Target, a GHKL domain-containing protein from Bacillota (possibly a single domain): MEAQNKGIGISVEIDEPVRDLFIEVLDFITFLSILCDNAIEASLESEDPQLTLAMLQETNSLILIVENSTKAEKIDLARIFEKDYSSKGEGRGLGLYKIQQLLEKYPKTTVSTKSSNYRFTQSLTFWKE

Starting minibinder, 63 residues: MFDELFPDEDSPEFQAFLERVERYLREQLGPDASNPEARRILRRVLAYIPFPEFEKAMEELEQ

Computed backbone of the complex, before any changes:
């Protein structure tokens, strides 16, 4: 909470130890790292940087939720993929490329994206089987 | 309930695991994967992963 000088308010909400990831641990770690890096980077552009991470373990799934504050009230979701094509020097597309590879490996993974009210939320659901 | 499930975050085993994970991520994602705040979040989340998955990840990282 008392972050200063480009600090970010971080909340991690995990009620109980994770019983099963339903995907390979290193792939989960990769998803997590990319989502968090992107969320932190975007939140730091906002007036009051905030990031919330939650994990919800269900019988047949694990839900990972990462939400961050944004500078814009709403982000154009149709243009997210266009940033892969961005000019060199600013955009490093390795994260998005890797996410695409992982989603091909785990085609049952459900991805939900929401952007409104200066908040951007991504939810990934990893399914048993 | 106030639970001590996370005291092992300071264990040498967990620290070694984190170091290997960070190296793995740098290899997969490049030098950008060293954001200090993301590292803090990763540490907190990974402490919630069950030990069998932790051991499996360590074996894969030995590759």
């Amino acid at each position: 909470m008392e972050a200063q000088n480009k600090g970010i308010g971080i909340s991690v909400e995990i009620d109980e130890p994770v019983r099963d990831l339903f995907i390979e641990v290193l792939d989960f770690i990769t998803f997590l790292s990319i989502l968090c890096d992107n969320a932190i980077e975007a939140s730091l552009e906002s007036e009051d940087p905030q990031l919330t991470l939650a994990m919800l373990q269900e019988t047949n799934s694990l839900i990972l939720i990462v939400e961050n504050s944004t500078k814009a009230e709403k982000i154009d979701l149709a243009r997210i993929f266009e940033k892969d094509y961005s000019s060199k020097g600013e955009g490093r597309g390795l994260g998005l490329y890797k996410i695409q590879q992982l989603l091909e490996k785990y085609p049952k993974t459900t991805v939900s994206t929401k952007s409104s009210n200066y908040r951007f939320t991504q939810s990934l659901t990893f399914w048993k089987e | 309930m106030f639970d001590e499930l996370f005291p092992d975050e300071d264990s040498p085993e967990f620290q070694a695991f984190l170091e290997r994970v960070e190296r793995y991520l740098r290899e997969q994602l490049g030098p950008d994967a060293s954001n200090p705040e993301a590292r803090r979040i990763l540490r907190r989340v990974l402490a919630y992963i069950p030990f069998p998955e932790f051991e499996k990840a360590m074996e894969e990282l030995e590759q």

The site is largely hydrophobic. Target helices contribute V25, L26, F28, I29 and L32, strands add I10, V12, L51, L53 and M55, and I14, P17 and V18 lie in a loop. All structures and binding outcomes here are computer predictions, not measurements. Mutations are in the binder, and each variant is built on and compared with the current lead, initially the starting design.

## Variant 1

With A to P at position 33, L to F at 42 and K to F at 56, predicted affinity decreases sharply. No reliable pose emerges, so the cause is unclear. Of the replaced residues, only L42 had a firm contact, with target L32.

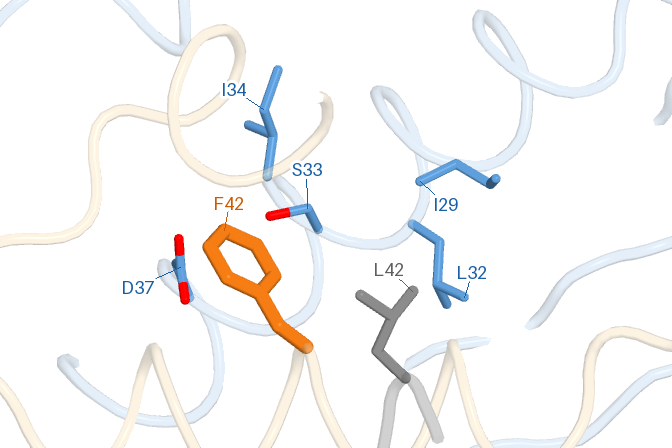
L to F at position 42, overlaid on the earlier pose near target I29, L32 and S33, with the old side chain gray, the new orange and target residues blue. Here and below, any dashes link polar atoms that lie close in one sampled model; the description keeps to bonds found in a majority of the models.

## Variant 2

A to R at position 33, K to R at 56 and E to D at 60 leave predicted binding essentially unchanged. Binder R33 gains a salt bridge with target D37, while D60 sits clear of target E24 but loses most of the packing on L26. These effects may cancel.

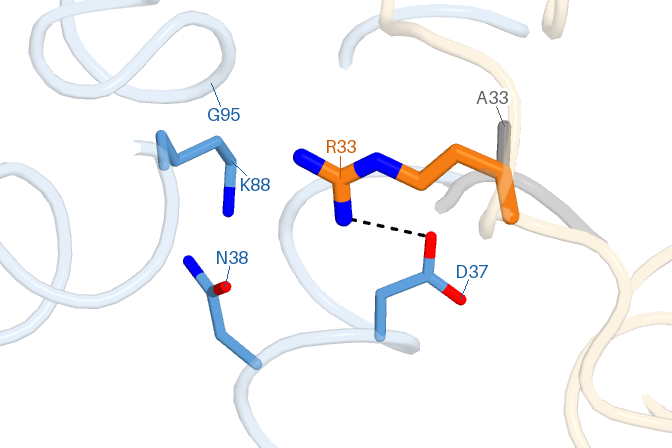
A to R at position 33, with target D37 and N38.

## Variant 3

Y to T at position 24, I to S at 41 and P to L at 50 give a much weaker modelled interaction, with no dependable pose. The original residues covered target L26, the I10/C36/L51 cluster and V18/R19, respectively. The smaller, polar threonine and serine probably sacrifice hydrophobic packing.

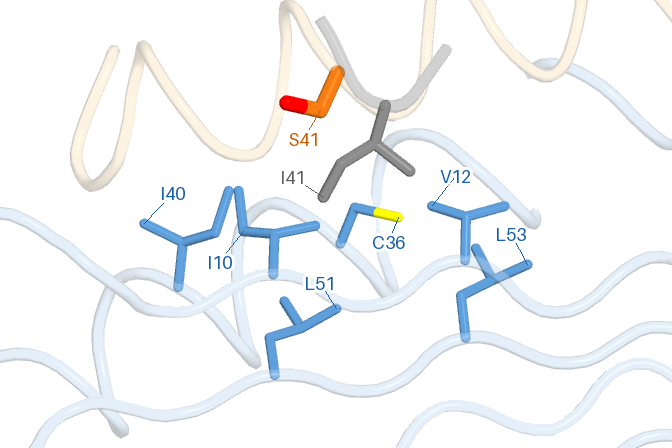
I to S at position 41, overlaid on the earlier pose, with target I10, C36 and L51.

## Variant 4

After A to D at position 33 and P to L at 50, predicted binding is greatly reduced. Binder L50 lies against target L21, V25 and I29 instead of V18 and R19, and binder Y48 loses its backbone hydrogen bond with V18. The rigid proline may hold this segment in place, although the aspartate could also contribute.

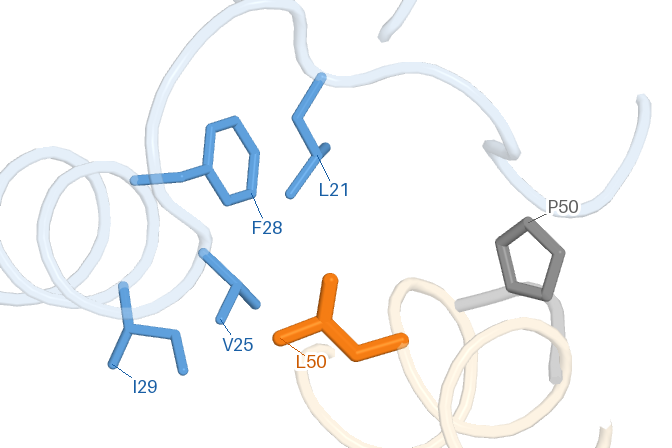
P to L at position 50, with the old binder overlaid on the new pose near target L21, V25 and I29.

## Variant 5

D to Q at position 32, R to Q at 44 and K to R at 56 make little difference to predicted affinity. Binder Q44 still touches target V12, and position 56 stays off the interface. The salt bridge from binder D32 to target R92 disappears, suggesting it is dispensable.

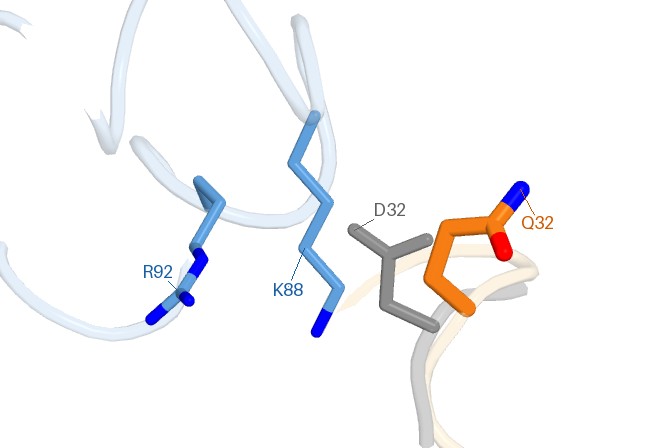
D to Q at position 32, with target K88 and R92.

## Variant 6

With Y to W at position 24, E to P at 37 and R to E at 40, predicted affinity increases. Binder W24 offers target L26 a broader ring, and binder E40 grazes N5. Binder P37 keeps target I8 and I40, trading I10 for Q4 and N5. Proline suits the start of a helix and removes a charge beside isoleucines, which may help. All three mutations pass into the new lead.

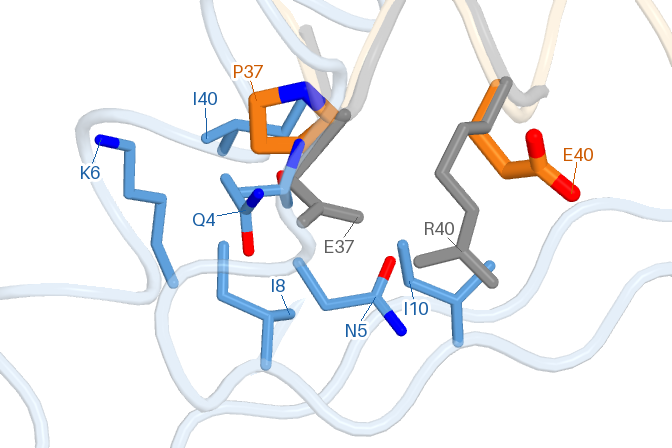
E to P at position 37 and R to E at 40, with target Q4, N5, I8 and I40.

## Variant 7

P to Q at position 36, V to F at 45 and P to E at 50 are expected to make a far weaker binder. The model finds no convincing pose. Binder V45 was nestled among target F28, L32, L53 and M55, where a ring may not fit, but the loss of both prolines confounds this reading.

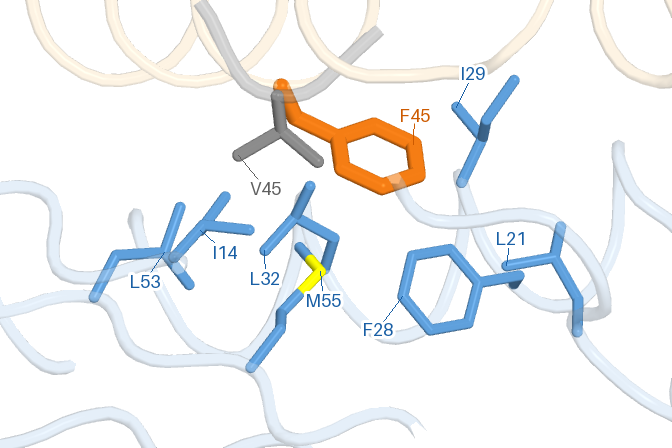
V to F at position 45, with target F28, L32, L53 and M55.

## Variant 8

On changing W to H at position 24, L to I at 25 and K to E at 56, the modelled interaction gets weaker. Binder I25 retains target I29 and S33, and E56 makes no lasting contact. The likeliest cause is the smaller, more polar histidine, which hardly reaches target L26.

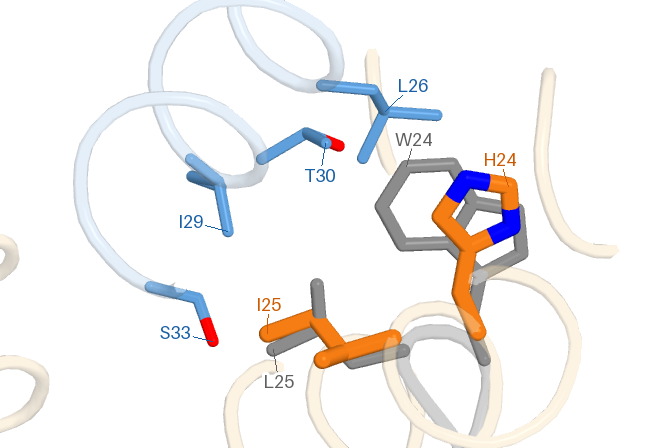
W to H at position 24 and L to I at 25, with target L26, I29 and S33.

## Variant 9

V to A at position 21, E to L at 40 and L to Y at 42 reduce predicted binding. Binder Y42 gains packing on target L32 and a hydrogen bond to S33. However, binder A21 falls short of target I29 and L40 leaves N5, and these losses may outweigh the gain.

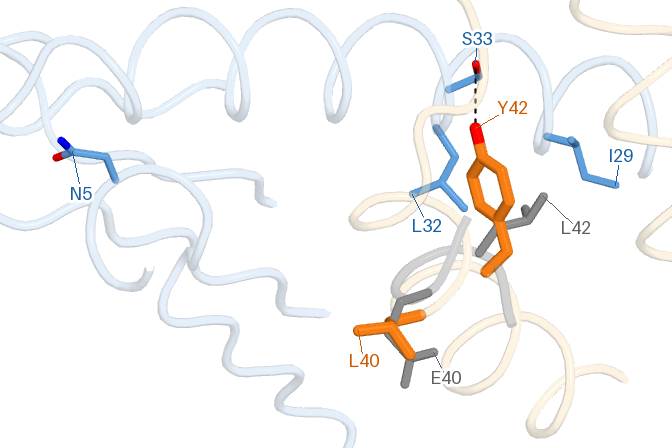
L to Y at position 42 and E to L at 40, with target N5, L32 and S33.

## Variant 10

Predicted affinity for the variant with A to R at position 33, E to D at 40 and R to F at 44 decreases. Binder R33 and D40 form hydrogen bonds to target N38 and N5. Meanwhile binder F44 leaves target V12 for M1, P37 loses I8, and the S34 backbone releases D37. The new bonds apparently do not compensate.

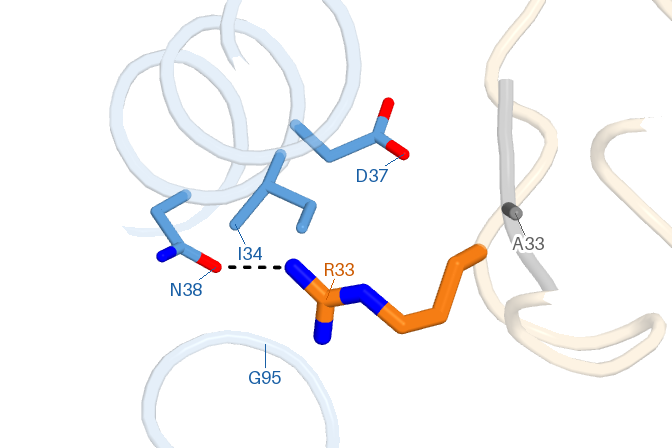
A to R at position 33, with target D37 and N38.

## Variant 11

V to Y at position 45 and Y to E at 48 weaken the modelled interaction severely, leaving no trustworthy pose. A second aromatic residue at 45 fares like the first, consistent with a tight hydrophobic pocket. Glutamate at 48 also puts a charge where tyrosine rested on target I14.

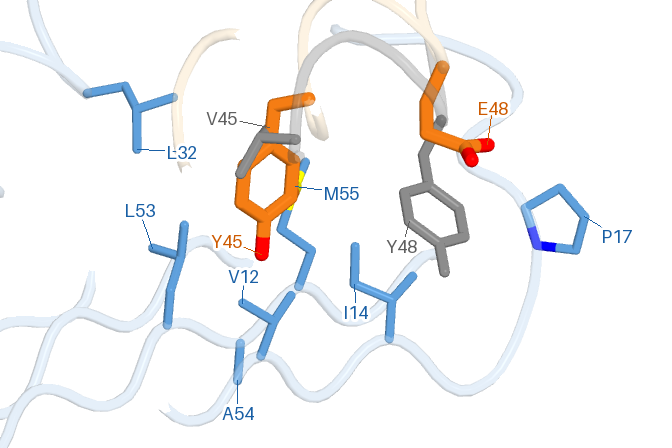
V to Y at position 45 and Y to E at 48, with target I14, L32, L53 and M55.

## Variant 12

R to Q at position 44, Y to T at 48 and L to F at 61 yield what is expected to be a weaker binder. The three positions keep their target partners (V12, I14 and V18, and L26), so the contacts do not explain the decrease.

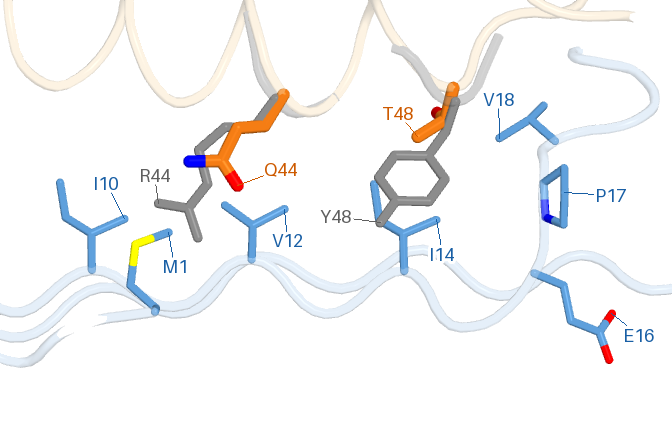
Y to T at position 48 and R to Q at 44, with target V12, I14 and V18.

## Variant 13

With L to Q at position 25 and S to H at 34, predicted binding is reduced. Binder H34 preserves the backbone hydrogen bond to target D37. Binder Q25 swaps packing on target S33 for a hydrogen bond to T30, but its amide is probably a poorer neighbour for I29.

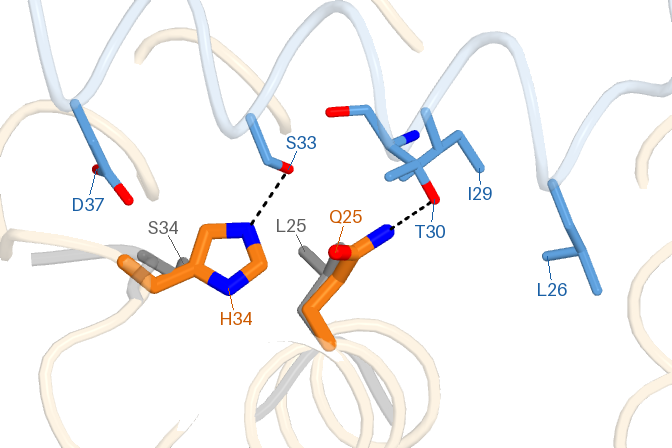
L to Q at position 25 and S to H at 34, with target I29, T30, S33 and D37.

## Variant 14

L to E at position 29, D to E at 32 and P to A at 37 lower predicted affinity. Binder E29 hydrogen-bonds to target S33 but abandons I34 and K98 and approaches the like-charged D37. Binder A37 retains only target I40, and the S34 backbone bond is lost. Both repulsion and reduced packing plausibly contribute.

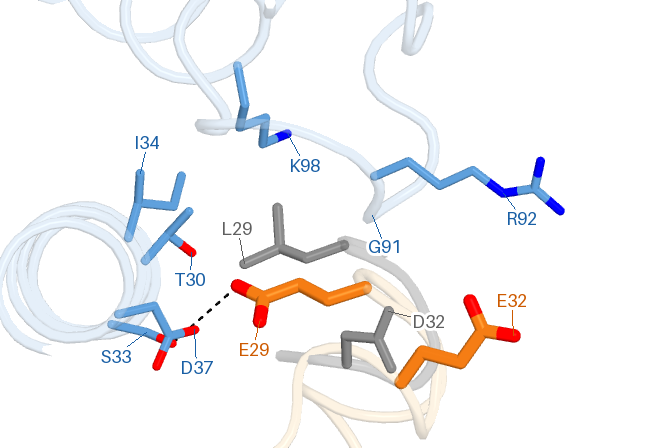
L to E at position 29 and D to E at 32, with target S33, I34, D37 and K98.

## Variant 15

The combination of I to L at position 41, L to F at 46 and I to V at 49 weakens the modelled interaction. Binder L41 exchanges target I10 for L53, F46 stays on I29, and the shorter V49 loses F28. All remain hydrophobic, so shape and reach seem to matter.

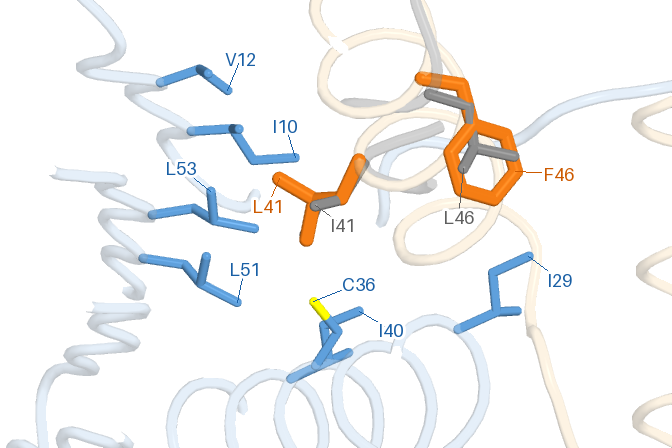
I to L at position 41 and L to F at 46, with target I10, I29, C36 and L53.

## Variant 16

After E to Y at position 4 and E to L at 60, predicted binding is improved. Binder Y4 has no consistent contact. Binder L60 keeps target L26 while removing a negative charge beside target E24, the more evident explanation. This variant becomes the current lead.

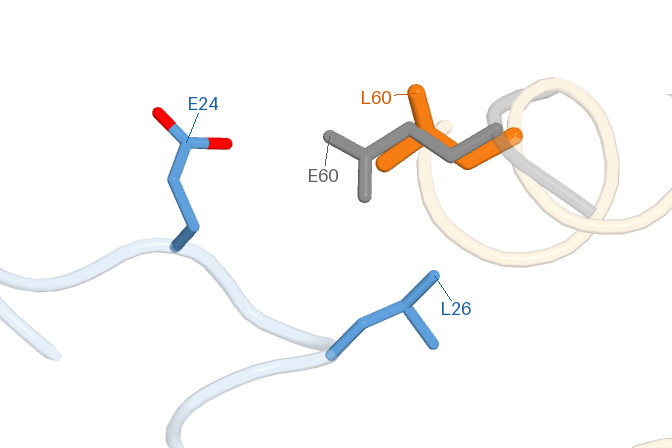
E to L at position 60, with target E24 and L26.

## Variant 17

N to S at position 35, Y to R at 48 and E to I at 53 are expected to give a stronger binder. Binder R48 gives up target E16, P17 and the V18 backbone bond, but stays on I14 and hydrogen-bonds to its backbone. Binder I53 covers target L21 and V25 without bringing a like charge near D20, and either mutation could explain the gain. Binder S35 only brushes the target, while Y4 now meets R19. All three mutations are carried forward.

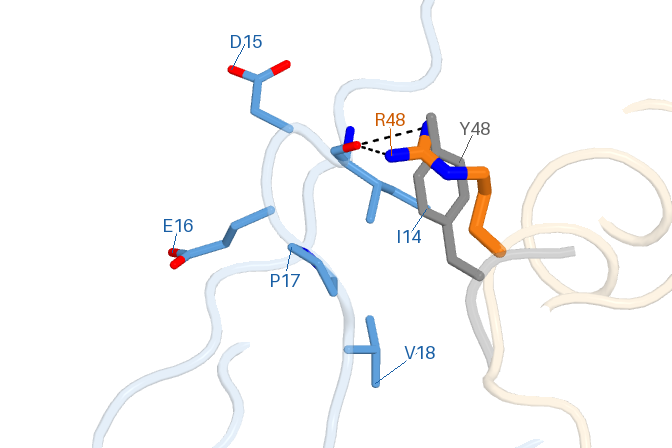
Y to R at position 48, with target I14, E16, P17 and V18.

## Variant 18

With W to F at position 24, Q to E at 28 and S to V at 34, predicted binding is about the same. Binder F24 still covers target L26, and the V34 backbone still bonds to D37. Binder E28 gains a salt bridge with target K98, while Y4 loses R19. The lead stays.

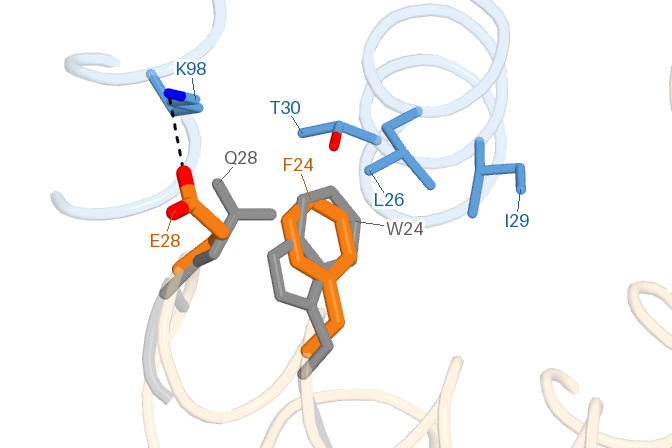
W to F at position 24 and Q to E at 28, with target L26 and K98.

## Variant 19

P to T at position 36 and I to Y at 49 cause a large decrease in predicted affinity. Position 36 remains off the target. Binder Y49 spreads across target V18, L21 and F28, while binder V45 loses F28, suggesting that the ring disturbs the central packing.

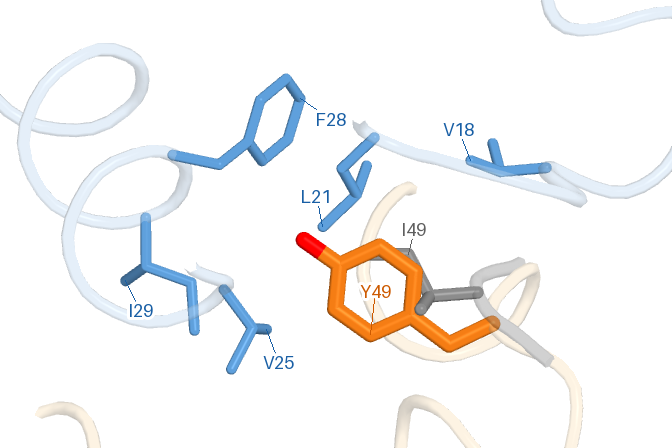
I to Y at position 49, with target V18, L21 and F28.

## Final design and target preferences

Variant 17, carrying the mutations of variants 6 and 16, is the best overall. It has a confidently modelled interface and is predicted to bind far more strongly than the starting design.

Final sequence: MFDYLFPDEDSPEFQAFLERVERWLREQLGPDASSPPAREILRRVLARIPFPIFEKAMELLEQ

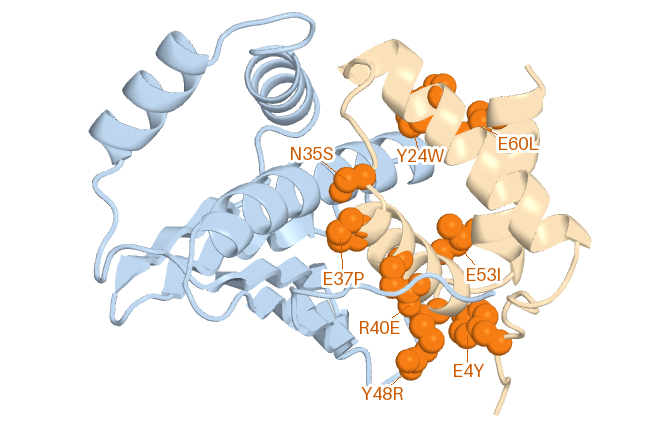
The final complex, with the target pale blue, the binder pale orange and side chains that differ from the start as orange spheres.

Although no mutation is tested alone, the predictions favor a closely fitted aliphatic core. Binder V45 sits among target F28, L32, L53 and M55, flanked by I41 on the strands and I49 on F28. Binder V21, L25 and L46 cover target I29, and binder L29 covers I34. At the edges they favor an aromatic residue at binder position 24 against target L26, prolines at 37 and 50, and an arginine at 48 that reaches the target I14 backbone.

They also favor hydrophobic residues over glutamate at binder positions 53 and 60, near acidic target D20 and E24. The changes to avoid appear to be rings at 45 or 49, shortened or polar core side chains, and a negative charge near target D37. Added peripheral salt bridges bring no clear predicted benefit.